Researcher: The target is the FAD assembly factor SdhE from Gammaproteobacteria: MPDQVTSELRWRCRRGMLELDILLNGFIDKQYTHLNSEQKNIFDQILDYPDQLLFDLFLGHMESSDNSVSDLVQTIRQSASV

The starting nanobody, numbered sequentially along its chain, is: EVQLVESGGGLVQPGGSLTLSCAASGFSISSYAMAWYRQAPGKKRELVAGILKNGIGAYMDSVKGRFTISRDNAKNSVYLQMNSLRAEDTAVYYCAALGRSVYEKDYWGQGTLVTVSS

This is the structural model for those sequences.
């Protein structure tokens, strides 16, 4: 995963759902460069989720069985609440 | 000729258990995230649980701790173990193979009815 926000990363964050696009692009603009290497690997995994699952994970109706995924999802949600 | 066929639905008392099965044919589930949805009478269809290609599951809050999604790529099948069933779990349950984006087709099963009643 890159150290800086690249155009490829921005492309992966455009999902075609308005709520996801706002959430993911807002997160990468504010917080991505502050993630450690492990968190960036988890973010890479999250971006491979189908849009329907990713939407429900971020809007608080689903929880992942993987605690590392759940922790990062919570961080992303919190960054978008401003 | 792509098909998802659910089975295992039925009538069960509150607190009971059922296992739903979903057999896929005409494609390999190994390339898909799989999910179970349900639709109760008069309600919109809702996501219940999803499972990624690598086997990591995710659950709606209402079923977490009671339901377990699993996959067996060798049998081209997905399962939903439902424990501690409640009346509000009554619905038609659908298996789905989810495309990653709006440009990839989703596949849907016909549904299996689960009724939780005294």

Modeller: All structures and binding effects here are predictions, so experiments might show something different.

Researcher: Does A33L+G99M in the nanobody damage binding?

Modeller: It does; predicted binding suffers. A33 in CDR1 rests against target P50, which G99 in CDR3 just grazes. The variant has no reliable pose, possibly because larger side chains crowd this spot. The starting design remains the parent.

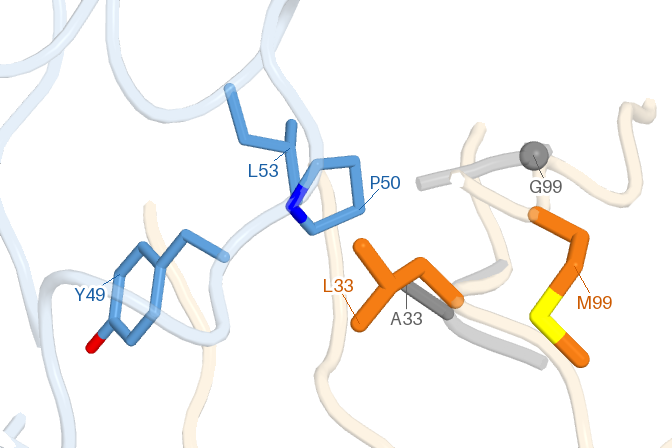
A33L+G99M overlaid on the parent's pose near target P50, with old side chains gray, new ones orange and target residues blue. Here and below, any dashes link polar atoms that lie close in one sampled model; the discussion ignores those that don't recur across predictions.

Researcher: Is G50R+L98Y worth synthesizing for tighter binding?

Modeller: No, it probably binds far worse. Binder G50 skims target L53 and M62, while binder L98 lies against target P50 and L53. The variant cannot be placed confidently; this largely nonpolar patch may not accommodate the added bulk or charge.

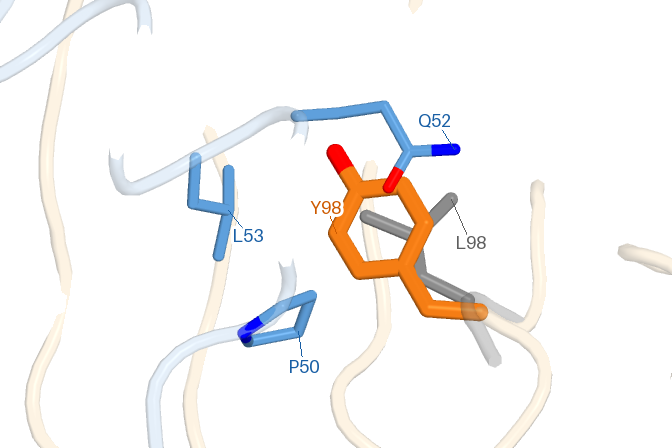
L98Y overlaid on the parent's pose beside target P50, Q52 and L53.

Researcher: What would you expect L52E+L98I to do to binding?

Modeller: Probably weaken it greatly. L52 in CDR2 leans on target Y49, and no dependable pose emerges for the variant. Glutamate may be too polar there, or isoleucine's branching may fit poorly against target P50 and L53.

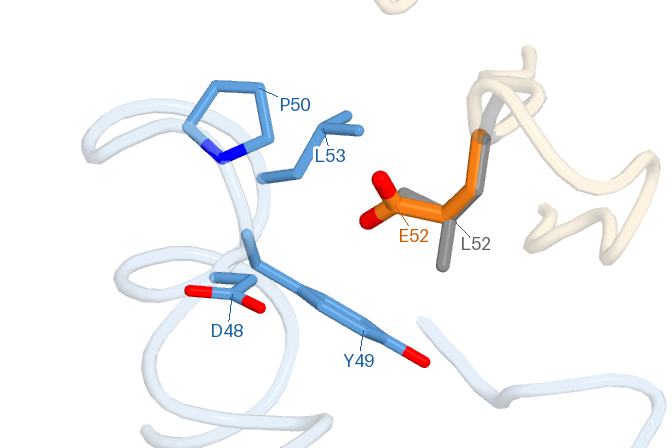
L52E overlaid on the parent's pose near target Y49, P50 and L53.

Researcher: Which binds more strongly, A58E+Y59K or the parent?

Modeller: The parent, by prediction. Its A58 touches target M62, and its Y59 shares a backbone hydrogen bond with target E63. The variant's placement is uncertain, but new charges might disturb this pairing along a target strand.

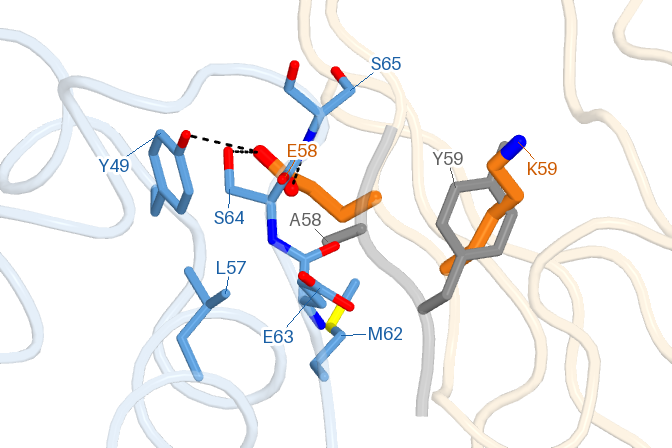
A58E+Y59K beside target M62, E63, S64 and S65.

Researcher: Does Y59R+R100S harm binding?

Modeller: Yes, modelled binding weakens, with no trustworthy pose. Binder R100 forms a salt bridge with target D48 and hydrogen bonds with the backbone of target L47 and D51. Serine lacks its reach and charge, though Y59R, beside target E63, may share the blame.

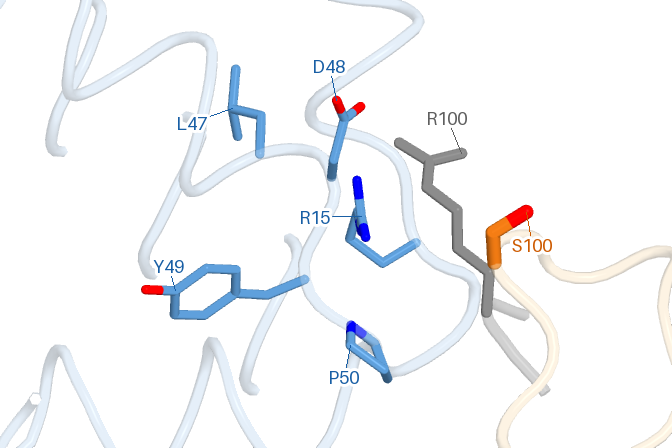
R100S near target R15, L47 and D48.

Researcher: Is G50R+R100Y worth making?

Modeller: No, it probably binds much more weakly. Its pose is unresolved, but tyrosine cannot keep the salt bridge to target D48. Both rounds containing G50R fare very badly, suggesting little room near target L53 and M62, although neither isolates that change.

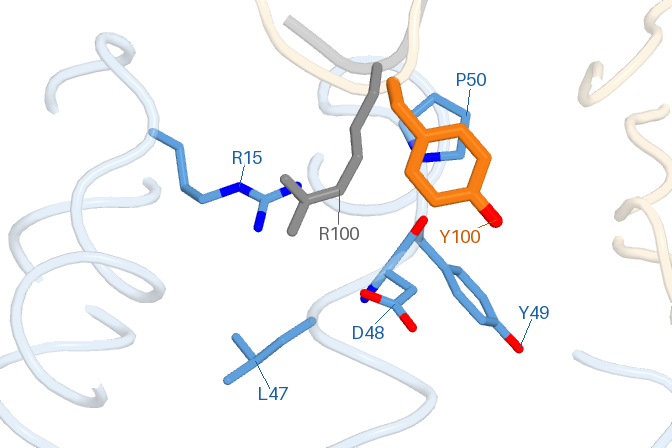
R100Y overlaid on the parent's pose near target R15, D48 and Y49.

Researcher: What should S101T+D106S do to binding, if anything?

Modeller: Probably strengthen it, so this becomes the parent. Binder T101 brushes target D51 as serine does, and S106 gives up a faint contact with target Q52. Elsewhere, binder L52, I56 and R100 gain packing against target L53, D66 and D48, respectively, while binder L98 leaves target L53. The changed residues' own contacts don't explain the improvement.

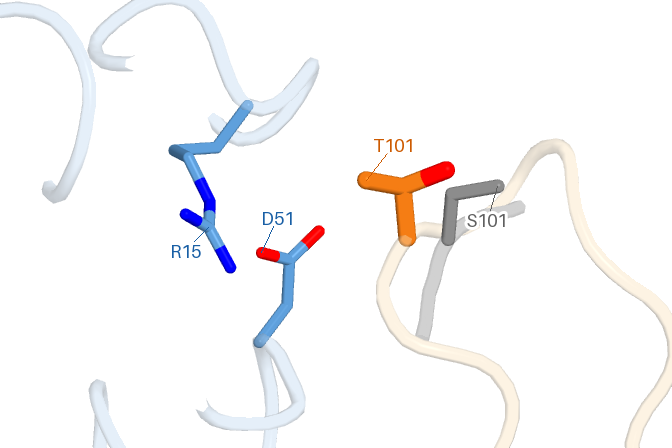
S101T beside target R15 and D51.

Researcher: Rank A33S+R100S against this new parent.

Modeller: The parent is predicted to bind more strongly. Binder S33 still meets target P50, and S100 retains the backbone bond to target D51. Arginine's contacts with target L47 and D48 disappear, which seems the likelier cause.

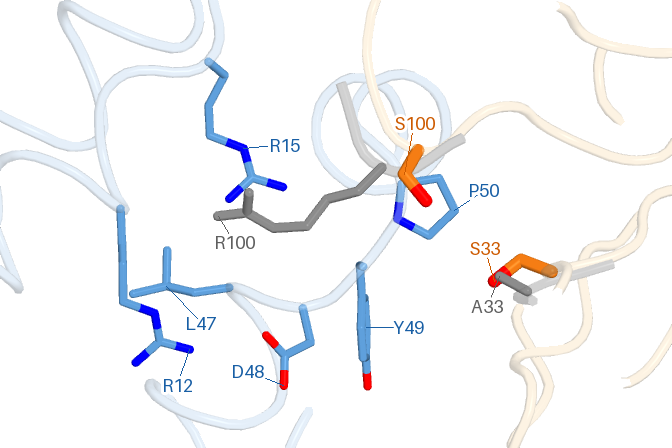
A33S+R100S near target L47, D48 and P50.

Researcher: Assess whether R100K+S106T damages binding.

Modeller: It doesn't; predicted binding is about the same, and the parent stays. Lysine loses the hydrogen bond to target L47 but forms a salt bridge with target D48, perhaps an even trade. Neither serine nor threonine at binder position 106 makes lasting contact.

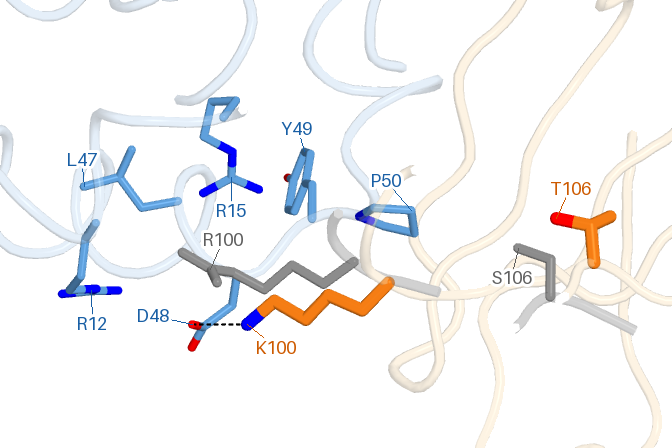
R100K+S106T, with target R15, L47 and D48.

Researcher: Would L52P+E104D be worth synthesizing?

Modeller: Yes, predicted binding is far stronger, and it becomes the parent. Proline keeps leucine's contacts with target Y49 and L53, while binder position 104 has no persistent contact either way. Binder N54 gains a hydrogen bond to target Q45, and binder L98 meets target Q52. Binder R100 stops packing against target D48, and its backbone bonds to target R15. Proline may stiffen CDR2 in a useful shape, but E104D could also contribute.

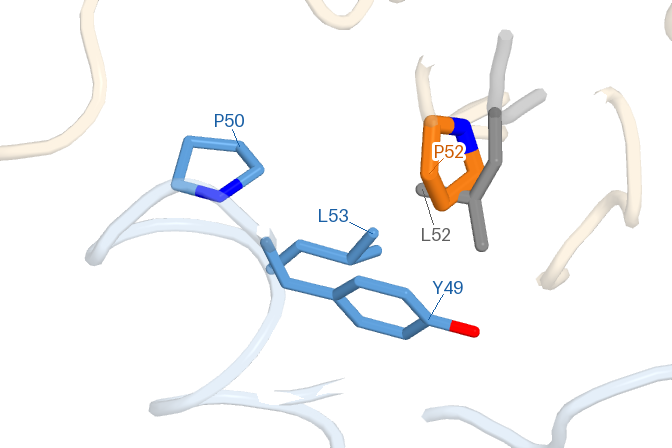
L52P beside target Y49, P50 and L53.

Researcher: What do you expect from L98H+R100Y?

Modeller: Probably much weaker binding. Histidine keeps target P50 but loses target Q52. Tyrosine settles on target D48, Y49 and P50, abandoning arginine's hydrogen bonds with target R12, R15 and D51. The new aromatic packing apparently cannot offset the combined losses.

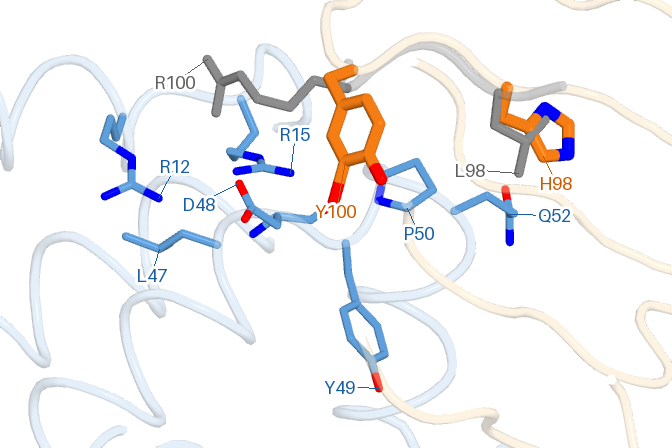
L98H+R100Y among target R12, R15, D48, P50 and Q52.

Researcher: Which binds better, R100W+V102R or the parent?

Modeller: The parent, by a wide predicted margin. Tryptophan keeps the backbone bond to target D51 but exchanges target R12 and R15 for D48, Y49 and P50. Binder V102 nestles against target G16, M17 and D51; arginine there still reaches the first two but loses D51. Either larger side chain might displace CDR3.

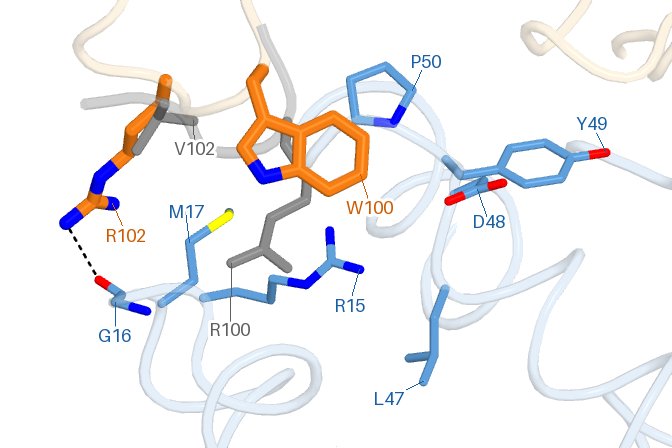
R100W+V102R near target R15, G16, M17 and Y49.

Researcher: Does P52E+T101S hurt binding?

Modeller: Yes, predicted binding falls sharply. Glutamate still touches target Y49 and L53, but serine loses threonine's packing against target R15 and D51, and binder N54 loses its bond to target Q45. Both variants with glutamate at binder position 52 do very poorly, suggesting that charge suits this patch badly, though each carries another change.

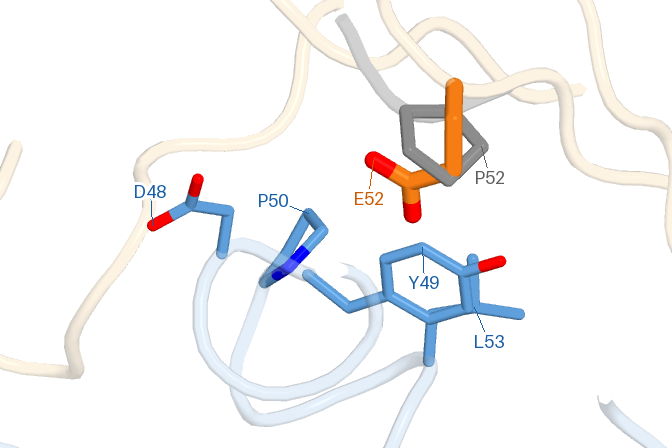
P52E beside target Y49, P50 and L53.

Researcher: Is G57L+Y103E worth making for tighter binding?

Modeller: No, it probably binds far worse. Leucine preserves glycine's backbone bonds to target S65, while glutamate only grazes target G16, where tyrosine sits snugly. Binder P52, N54 and M60 lose target L53, Q45 and H61, respectively. Strain in CDR2 or lost aromatic packing could be responsible.

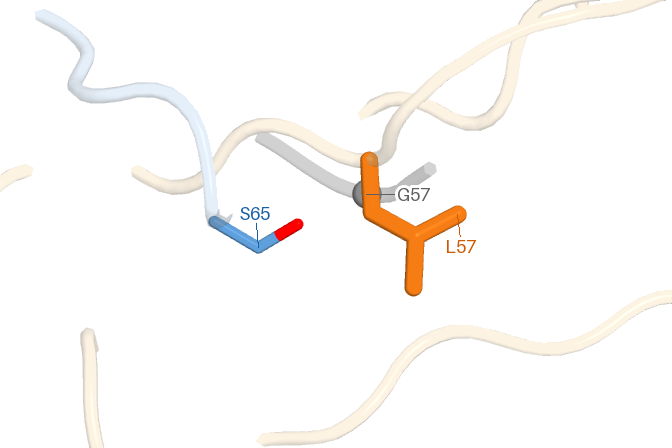
G57L beside target S65.

Researcher: How would P52F+G57S affect binding?

Modeller: Probably weaken it. Phenylalanine adds target P50 to proline's contacts, and serine adds a hydrogen bond to target S65, although binder L98 loses target Q52. These contacts don't readily explain the decline; the backbone shapes that proline and glycine allow may matter more.

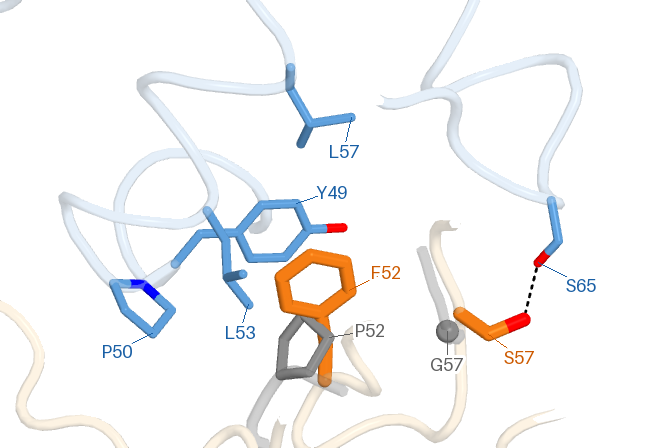
P52F+G57S near target Y49, P50, L53 and S65.

Researcher: Rank N54P+R100K against the parent.

Modeller: The parent is predicted to be far stronger. Proline loses the hydrogen bond to target Q45, and lysine trades bonds with target R12 and R15 for a salt bridge to target D48. Since lysine is tolerated in an earlier round, proline may distort CDR2, or arginine may matter more in this parent.

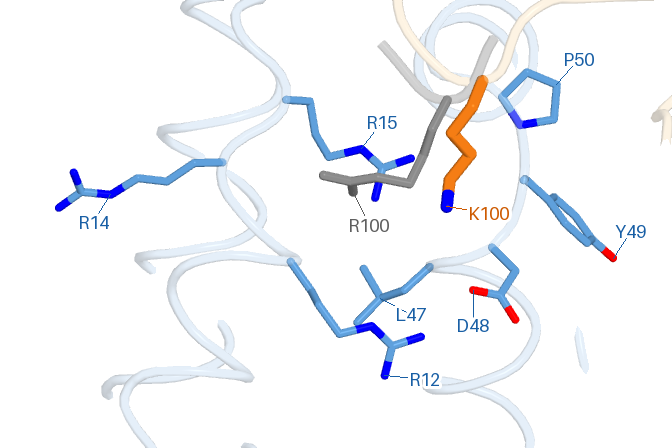
R100K among target R12, R15, D48 and Y49.

Researcher: Does N54G+Y103R damage binding?

Modeller: It doesn't; computed binding holds roughly steady, and the parent stays. Glycine drops the bond to target Q45, and arginine only brushes target R15 and G16. Neither that bond nor tyrosine's packing looks essential, though new contacts from binder A58 to target M62 and S64 may compensate.

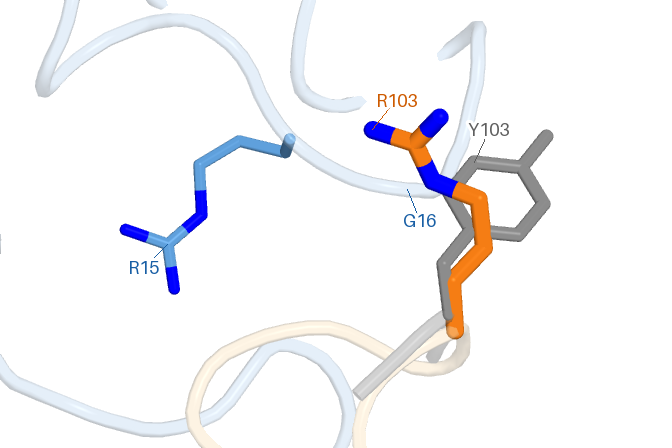
Y103R beside target R15 and G16.

Researcher: Which design is best overall?

Modeller: The one carrying L52P+S101T+E104D+D106S, with a confidently modelled interface and far better predicted binding than the start: EVQLVESGGGLVQPGGSLTLSCAASGFSISSYAMAWYRQAPGKKRELVAGIPKNGIGAYMDSVKGRFTISRDNAKNSVYLQMNSLRAEDTAVYYCAALGRTVYDKSYWGQGTLVTVSS

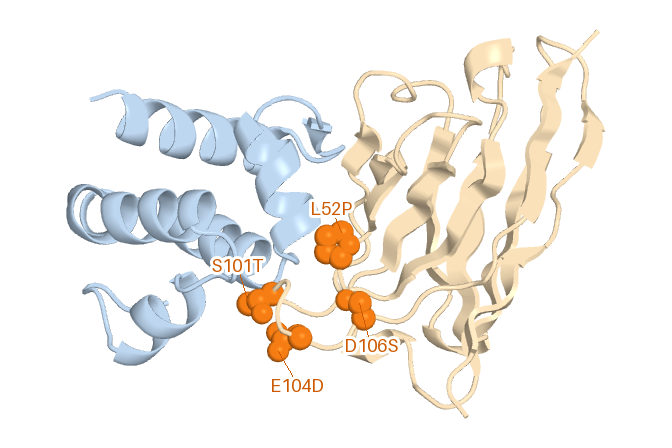
The final complex, with the target pale blue, the binder pale orange and side chains that differ from the start as orange spheres.

Researcher: What does this target want from a binder?

Modeller: The predictions favor modestly sized nonpolar side chains, binder A33, P52 and L98, over the target patch of Y49, P50, Q52 and L53. Binder G57, Y59 and D61 pair through their backbones with target S65, E63 and H61. The framework helps too: binder L47 and M60 cover target M62, and binder K64 forms a salt bridge with target E63.

In CDR3, they favor a long, positive side chain at position 100, with arginine bonding to target R12, R15 and D51 through backbone atoms on one or both sides. Next to it, the compact, branched T101 and V102 fit against target D51.

They disfavor serine or aromatics at binder position 100, glutamate at 52, 58 or 103, proline at 54, and extra bulk at 33, 50, 57, 99 or 102. Because every change comes paired with another, each of these preferences is an inference.